The starting design is a 64-residue helical minibinder that lies against a mostly helical face of GreA, a transcription elongation factor from Acinetobacter baumannii.

Target sequence: MQRYPMTPEGKIALEKELQHLKTVERPRITQAIAEAREHGDLKENAEYHAAREQQGFCEGRIQDIEGKLGTAQVIAVKDLEQNGRVVFGVTVTIENLDTEERNTYKIVGDDEADFKINKISVNSPIALGLLGKKEGDEVKITTPQGEVEYEVVSVEYL

Starting binder sequence: QSAFERNLEGFARNSAAFILAKKEQMLKARYAEYEKSGKATKEDYEDLKKQFEEVERLKKKFLQ

Here is the predicted structure of the unmutated complex.
């Protein structure tokens, strides 16, 4: 059984999202379906068909979150050995060796990823190339635009 | 604004991302079905193209 890594904050956020789906979205969509059925021929009712499609998406997301919570491996950064290795939950600064641009990312679970706030999925190409490396290591990471070479400048436990 | 887009507004960002990925998967499967059957019309392909374009627009709107 594959474990699904997440931060403690990520687990709380997934549990909150699951509760919202079950208590708000699911009832809203179920009600929308019932109301649409009261208004005539279901085959030609655009609102009914849209609500049924949305019901499928909502239930799919609920099942997705339940599966992830059921196999969750919660990893708190405070429990990590601070040995300079890049592992799940660290904040890593890398330097592009061609452009000298530096970027800082926290390595998090898939559902916690948000590039706008410098959180990358542990399964992203960048994170996969960085996992297991240490401060000072140079890494070559394959992106859709080609291979890029980075240096691991620092690993922080924030 | 379509019913799909209105309903998408009720979801948190990560749920919207999940839904948009699933919609795109369905469109890709429909494209594969069109190719396998050989019976899809030019209008069918144009409609499918429009739906792919709408998904990309919604990704920019909801996931940026």
């Amino acid at each position: 059984m594959q474990r699904y890594p997440m931060t403690p904050e990520g687990k709380i956020a997934l549990e909150k999202e699951l509760q919202h789906l079950k208590t708000v979205e699911r009832p809203r969509i179920t009600q929308a379906i019932a109301e649409a059925r009261e208004h005539g021929d279901l085959k030609e009712n655009a609102e009914y068909h849209a609500a049924r499609e949305q019901q499928g998406f909502c239930e799919g997301r609920i099942q997705d979150i339940e599966g992830k919570l059921g196999t969750a491996q919660v990893i708190a950064v405070k429990d990590l050995e601070q040995n300079g290795r890049v592992v799940f939950g660290v904040t890593v600064t890398i330097e592009n060796l061609d452009t000298e641009e530096r970027n800082t990312y926290k390595i998090v679970g898939d559902d916690e990823a948000d590039f706008k706030i410098n959180k990358i999925s542990v399964n992203s190409p960048i994170a996969l190339g960085l996992l297991g490396k240490k401060e000072g290591d140079e890494v070559k990471i394959t992106t859709p635009q080609g291979e890029v070479e980075y240096e691991v400048v620092s690993v922080e436990y924030l | 604004q379509s019913a799909f887009e209105r309903n998408l507004e009720g979801f948190a960002r990560n749920s919207a991302a999940f839904i948009l990925a699933k919609k795109e998967q369905m469109l890709k499967a429909r494209y594969a079905e069109y190719e396998k059957s050989g019976k899809a019309t030019k209008e069918d392909y144009e409609d499918l193209k429009k739906q792919f374009e709408e998904v990309e627009r919604l990704k920019k709107k909801f996931l940026q």

Nothing here has been measured: all structures and effects on binding are computed predictions.

The binder's F4, I19, K22, K23 and M26 gather around the target's F57, while binder F18 lies across target G60, R61 and D64. Binder F11 rests against target L21, E25 and C58. In a more polar patch, binder S15 hydrogen-bonds to target E17 and R61, and binder N14 to the backbone of target D111. Each variant makes replacements in the binder, starting from the best design so far.

Problem: Is the variant with F18Y and I19F predicted to be the better binder?

Solution: No, it is predicted to be worse, so the starting design stays. Binder Y18 keeps the old contacts and adds a hydrogen bond to the backbone of target G60. Binder F19 reaches beyond target F57 to C58 and R61, while binder F11 loses touch with C58. These contacts do not reveal which replacement is responsible.

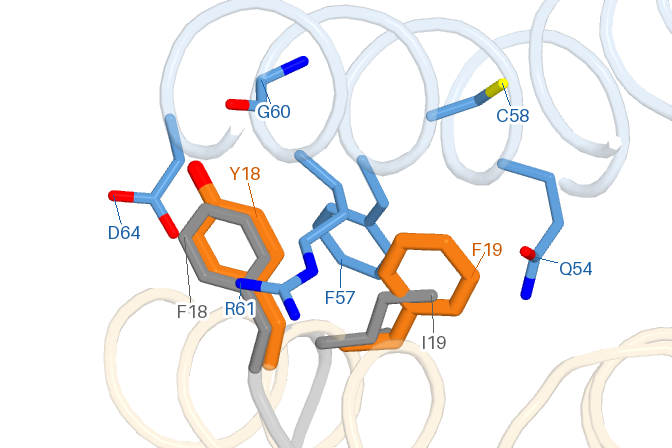
F18Y and I19F beside target F57, G60 and R61, with old side chains gray, new ones orange and target residues blue. In every panel, a dashed line is a polar contact in that particular model; the description keeps to bonds found in a majority of the models.

Problem: Does the A12P variant bind more tightly than the best design so far?

Solution: No, predicted binding is essentially unchanged, and the replacement is not kept. In the binder's loop, alanine only grazes target E17, whereas proline leans on target H20. The loop appears to tolerate the rigid ring without profiting from it.

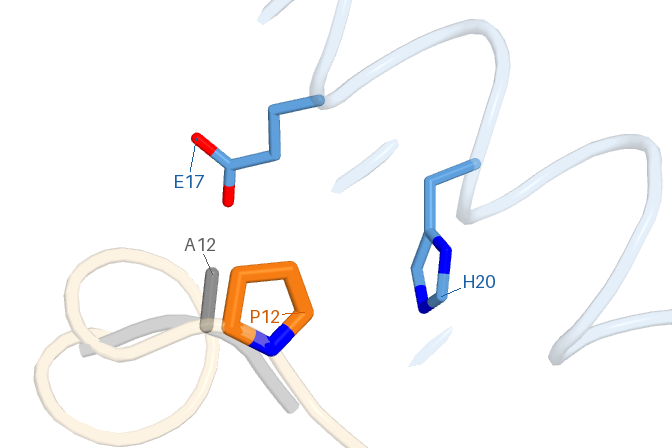
A12P with target E17 and H20.

Problem: How do N14Q, S15T and I19F together affect the thermodynamic favourability of binding?

Solution: It is predicted to go up, making this the best design so far. Binder Q14 lies against target D111 and moves its hydrogen bond to the backbone of A113. Binder T15 retains serine's bonds to target E17 and R61 and, with its extra methyl group, nestles against both. Binder F19 covers target C58 as well as F57. A snugger fit may explain the gain, though no single replacement can claim it.

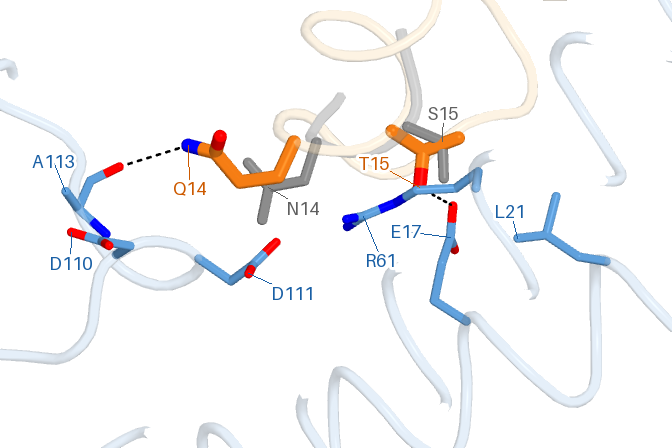
S15T and N14Q among target E17, R61, D111 and A113.

Problem: What does Q14Y do to the interaction with the target?

Solution: It is predicted to loosen it greatly, so glutamine stays. Tyrosine spreads from glutamine's site to bond with the backbone of target E112, A113 and D114. However, binder A12 loses its backbone hydrogen bond to target E17, and binder T15 its close fit against target R61. The bulky ring may make its contacts at the expense of its neighbours.

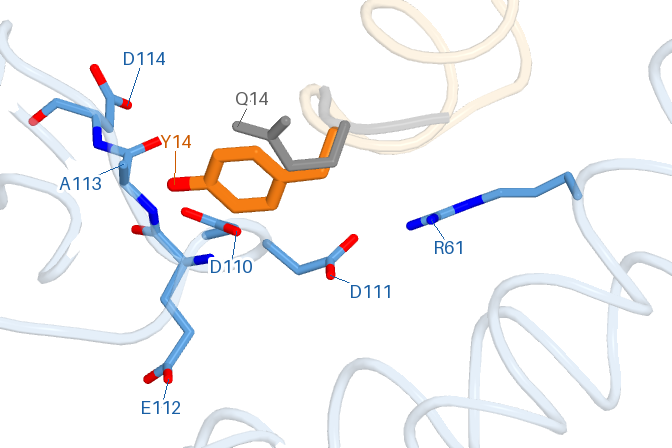
Q14Y alongside target residues D110 to D114.

Problem: With Q14R and T41S, does the binder become less sticky toward the target?

Solution: Yes, it is predicted to be less sticky, and both are dropped. Arginine adds hydrogen bonds to the backbone of target D110 and D111, yet forms no salt bridge with these acids. Binder A12 again loses its bond to target E17, and binder T15 sits less snugly. Position 41 makes no lasting contact either way, so crowding at 14 is the likelier, though unproven, cause.

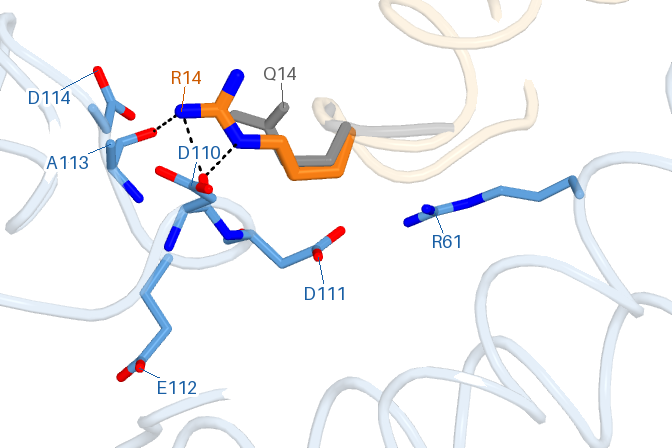
Q14R near target D110, D111 and A113.

Problem: After M26K, does the binder attach better than before?

Solution: No, it is expected to attach about as before, and methionine remains. Methionine touches target E53 and F57; lysine keeps the F57 contact and forms a salt bridge with E53. The cost of drawing charged groups away from water may cancel their attraction.

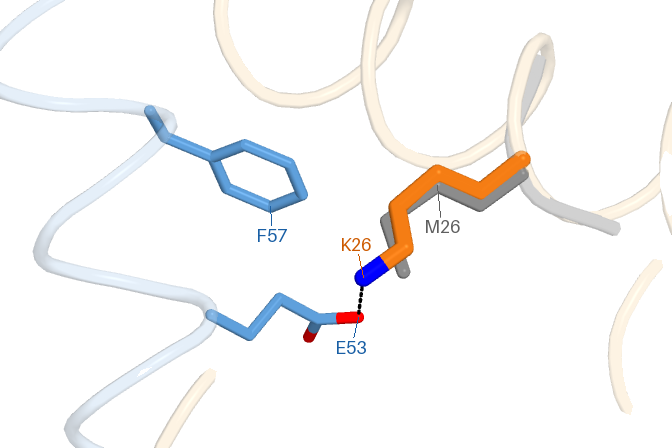
M26K beside target E53 and F57.

Problem: Is the variant carrying F4M, F18T and F19I predicted to be the better binder?

Solution: No, it is predicted to be far worse and is discarded. The replacements remove the rings that met target F57 and C58 and covered G60, R61 and D64. The variant cannot be placed reliably on the target, so its contacts are unknown. The aromatic rings probably matter as a group, but their shares cannot be separated.

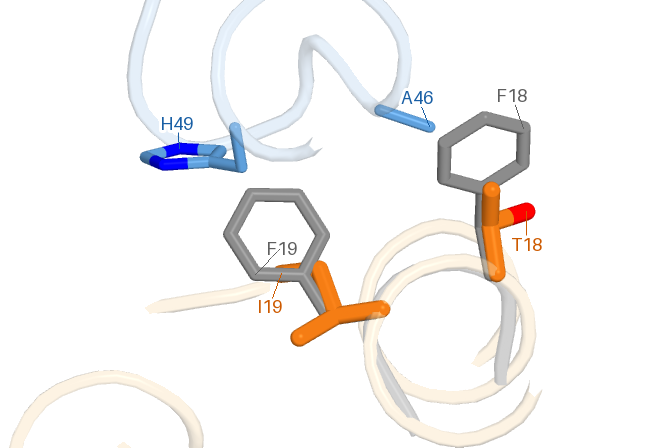
F19I and F18T with target A46 and H49, the old binder laid onto the new pose.

Problem: Does the N7H variant bind more tightly than the best design so far?

Solution: No, computed binding is essentially unchanged, so asparagine stays. Histidine gives up hydrogen bonds to target R28 and Q54 and simply rests against Q54. This suggests that those bonds contribute little, or that the ring's contact makes up for them.

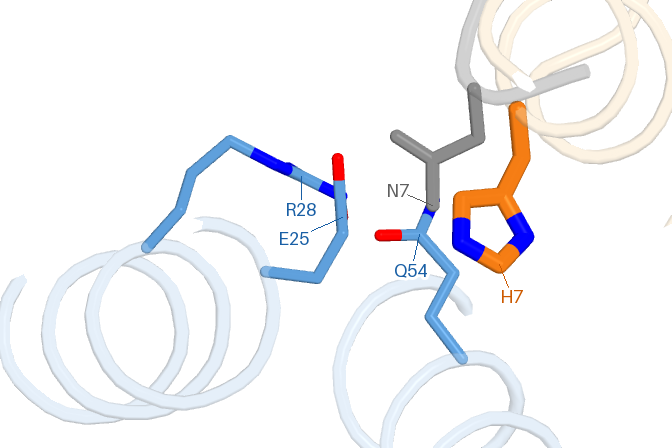
N7H near target E25, R28 and Q54.

Problem: How is the favourability of binding affected by Q14S?

Solution: It goes up in the prediction, and serine is carried forward. It stays against target D111 but trades glutamine's bond to the A113 backbone for one to target R61, which binder T15 also holds. A short side chain with a hydroxyl seems to suit this spot better than a long one reaching into the target's loop.

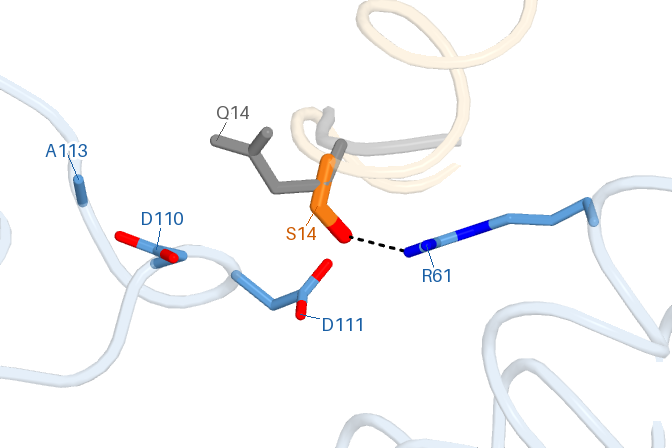
Q14S with target R61, D111 and A113.

Problem: What do S14Q and R30Q do to the interaction?

Solution: They loosen the modelled interaction greatly, and neither is kept. Restoring glutamine removes serine's bond to target R61. Bonds from binder N7 to target E25 and from binder A12 to target E17 also vanish, although binder R13 gains a salt bridge with target D114. This supports serine at 14, but position 30, despite having no stable contact, could contribute indirectly.

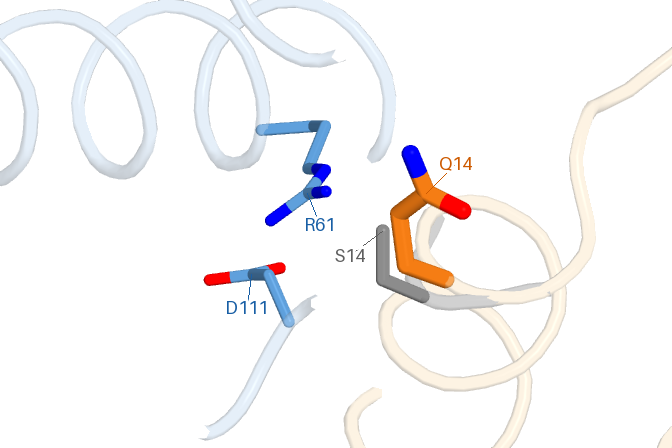
S14Q beside target R61 and D111.

Problem: With R13H, T15Q and Q64F, does the binder become less sticky?

Solution: Yes, far less sticky by prediction, so the variant is set aside. Beforehand, binder R13 meets target A113 and D114, binder T15 bonds to target E17 and R61, and the backbone of binder Q64 bonds to target K116. Afterwards, no trustworthy arrangement emerges. Losing the compact threonine is one plausible cause among the three.

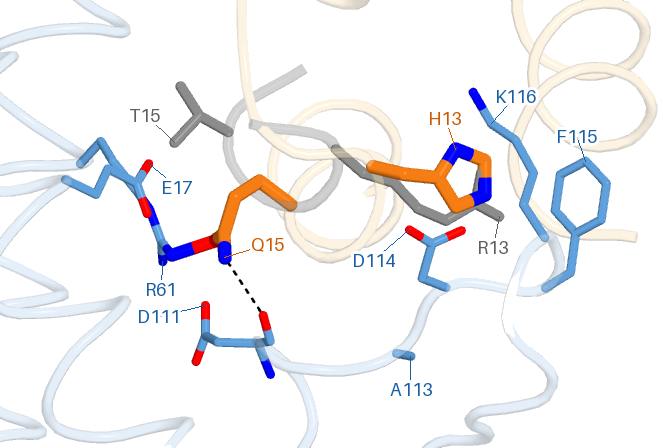
T15Q and R13H with target E17, R61, A113 and D114.

Problem: After A12H, does the binder attach better?

Solution: No, predicted attachment is about as before, and alanine stays. Histidine preserves the backbone hydrogen bond to target E17 and adds some close contact with it. A bond made through the backbone need not depend much on the side chain, which may be why so little changes.

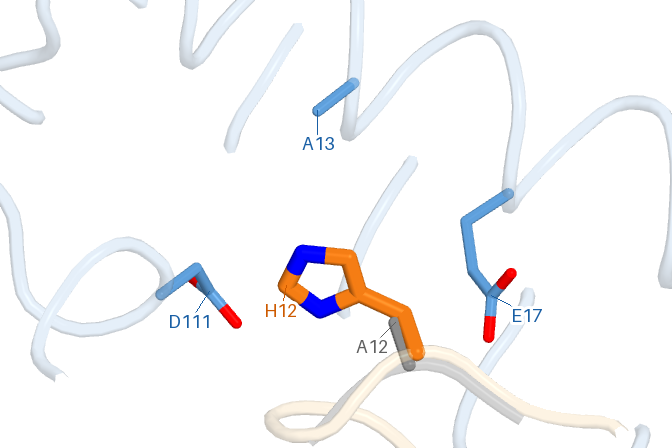
A12H near target A13, E17 and D111.

Problem: Is the variant with A12P and A32E predicted to be the better binder?

Solution: Yes, it is predicted to be slightly better, and both are carried forward. Proline has no backbone NH to donate, and it rests against target E17 where alanine made a hydrogen bond. Binder position 32 has no persistent target contact before or after. Since A12P alone was neutral in the starting design, the small gain could reflect A32E or proline's changed surroundings.

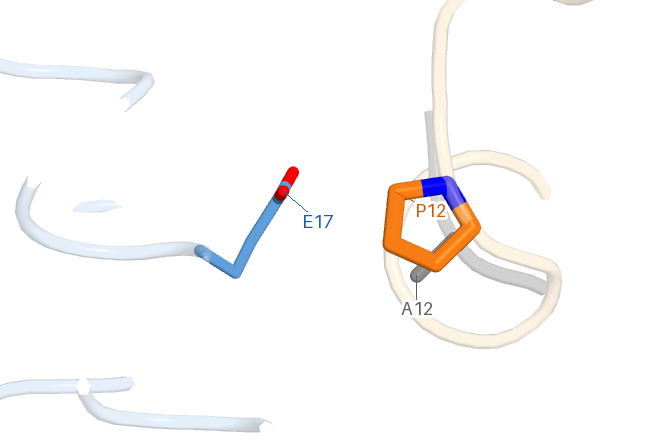
A12P beside target E17.

Problem: Does the R13Q variant bind more tightly than the best design so far?

Solution: No, modelled binding is essentially unchanged, and arginine remains. Glutamine keeps the hydrogen bond to the backbone of target A113 but loses contact with D114. Neither that contact nor the positive charge appears to count for much.

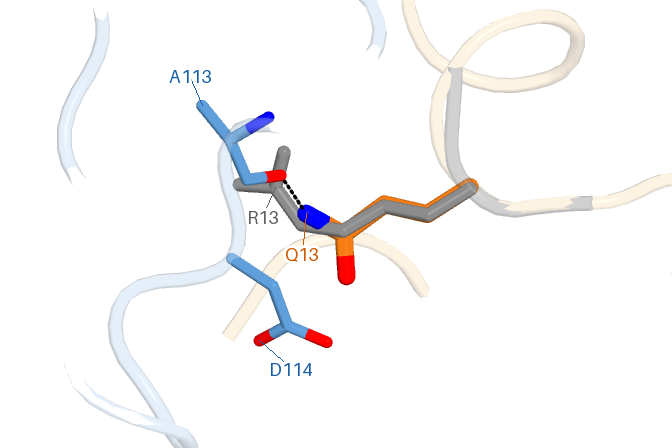
R13Q with target A113 and D114.

Problem: How does N7W affect the favourability of binding?

Solution: It is predicted to rise, and this becomes the best design so far. In place of asparagine's bonds to target R28 and Q54, tryptophan hydrogen-bonds to target E25 and lays its ring against Q54 and F57. Histidine here met Q54 without reaching F57 and brought no gain, so the larger ring's reach and buried surface probably make the difference.

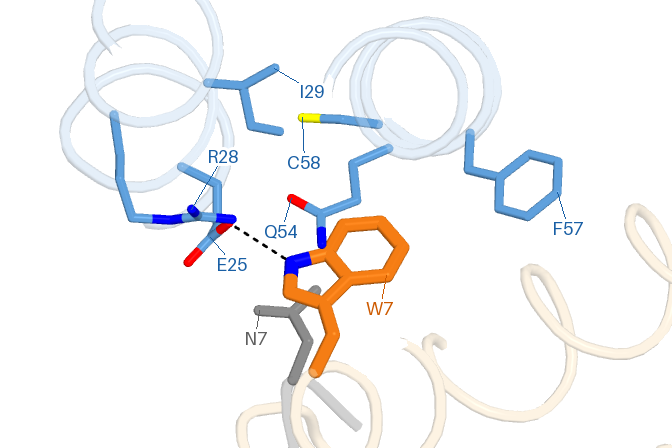
N7W among target E25, R28, Q54 and F57.

Problem: What do T15W, F19N and M26K do to the interaction?

Solution: They are predicted to loosen it severely, and none is kept. The variant has no dependable placement, so only the old contacts offer clues. Tryptophan puts bulk where threonine bonded to target E17 and R61, and polar asparagine replaces the ring covering target F57, C58 and R61. M26K alone was neutral earlier, which points toward the other two replacements.

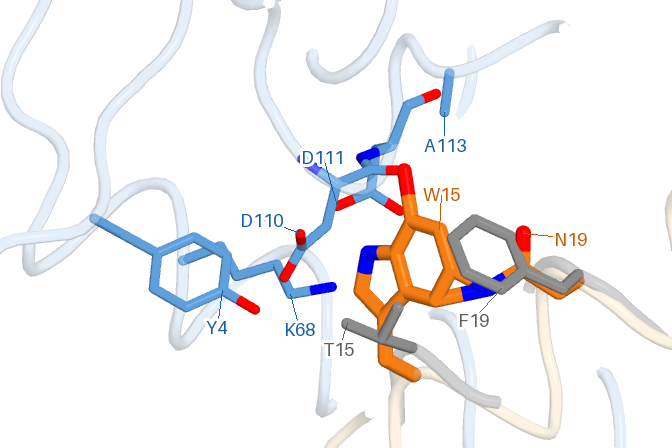
T15W and F19N with target Y4, K68 and D111, the old binder laid onto the new pose.

Problem: With T15Y, F18H and K22F, does the binder become less sticky?

Solution: Yes, it is predicted to be far less sticky, and the variant is dropped. Binder Y15 touches target E17 and H20 but lacks threonine's hydrogen bonds. Binder H18 bonds to target R61 while giving up G60 and D64, and binder F22 extends from target F57 to G60 and R61. Binder F11 also slides from target L21 to H20, suggesting that the combination shifts how the binder sits.

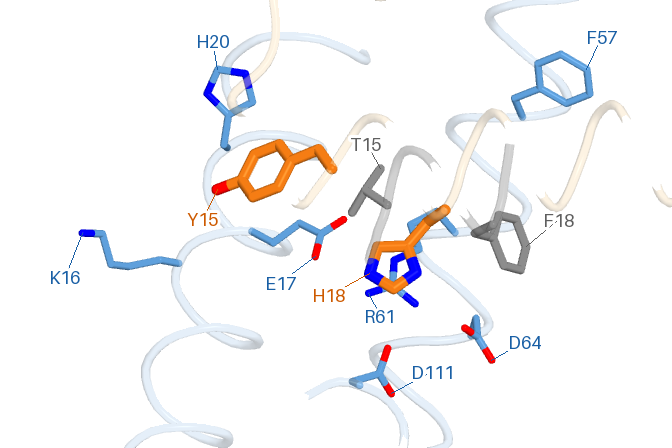
F18H and T15Y near target E17, H20, R61 and D64.

Problem: After K23Y, does the binder attach better than before?

Solution: No, it is expected to attach about equally well, and lysine stays. Tyrosine keeps contact with target F57 but loses the salt bridge to E53. As at binder position 26, pairing a charge with this glutamate seems to matter little.

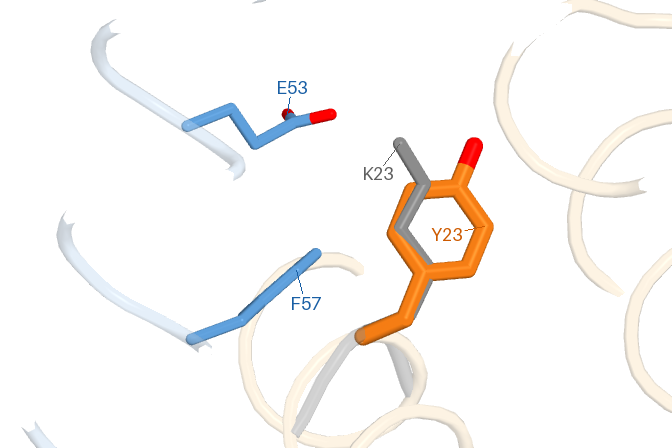
K23Y beside target E53 and F57.

The best design overall carries N7W, A12P, N14S, S15T, I19F and A32E. It is predicted to bind far better than the start, with a confidently modelled interface.

Final binder sequence: QSAFERWLEGFPRSTAAFFLAKKEQMLKARYEEYEKSGKATKEDYEDLKKQFEEVERLKKKFLQ

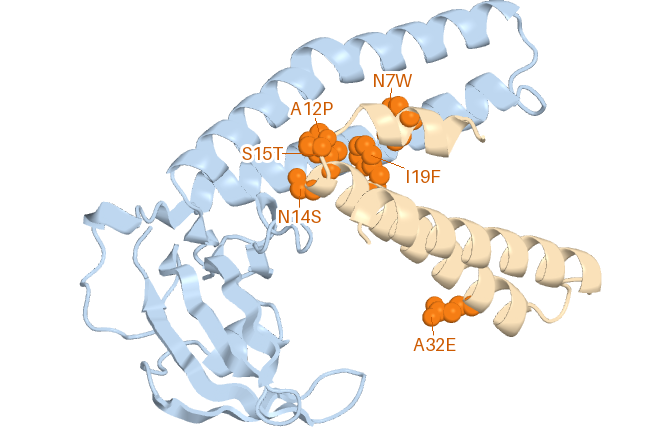
The final complex, with the target pale blue, the binder pale orange and side chains that differ from the start as orange spheres.

Against GreA, the predictions favor aromatic cover around target F57 and its neighbours. Binder F4, W7 and F19 supply it, supported by K22, K23 and M26, while binder F18 spans target G60, R61 and D64 and binder F11 meets target L21 and E25. Of these rings, only tryptophan at 7 has its benefit shown by a lone replacement.

Near target E17 and R61, the predictions favor small hydroxyl-bearing side chains: serine at binder position 14 and, on evidence from combined replacements, threonine at 15. Binder positions 12, 13, 23 and 26 tolerate the alternatives tried singly, and salt bridges to target E53 offer no evident advantage. The predictions argue against bulky residues at 14 or 15, even when they add contacts, and against combinations that strip the phenylalanines from 4, 18 and 19.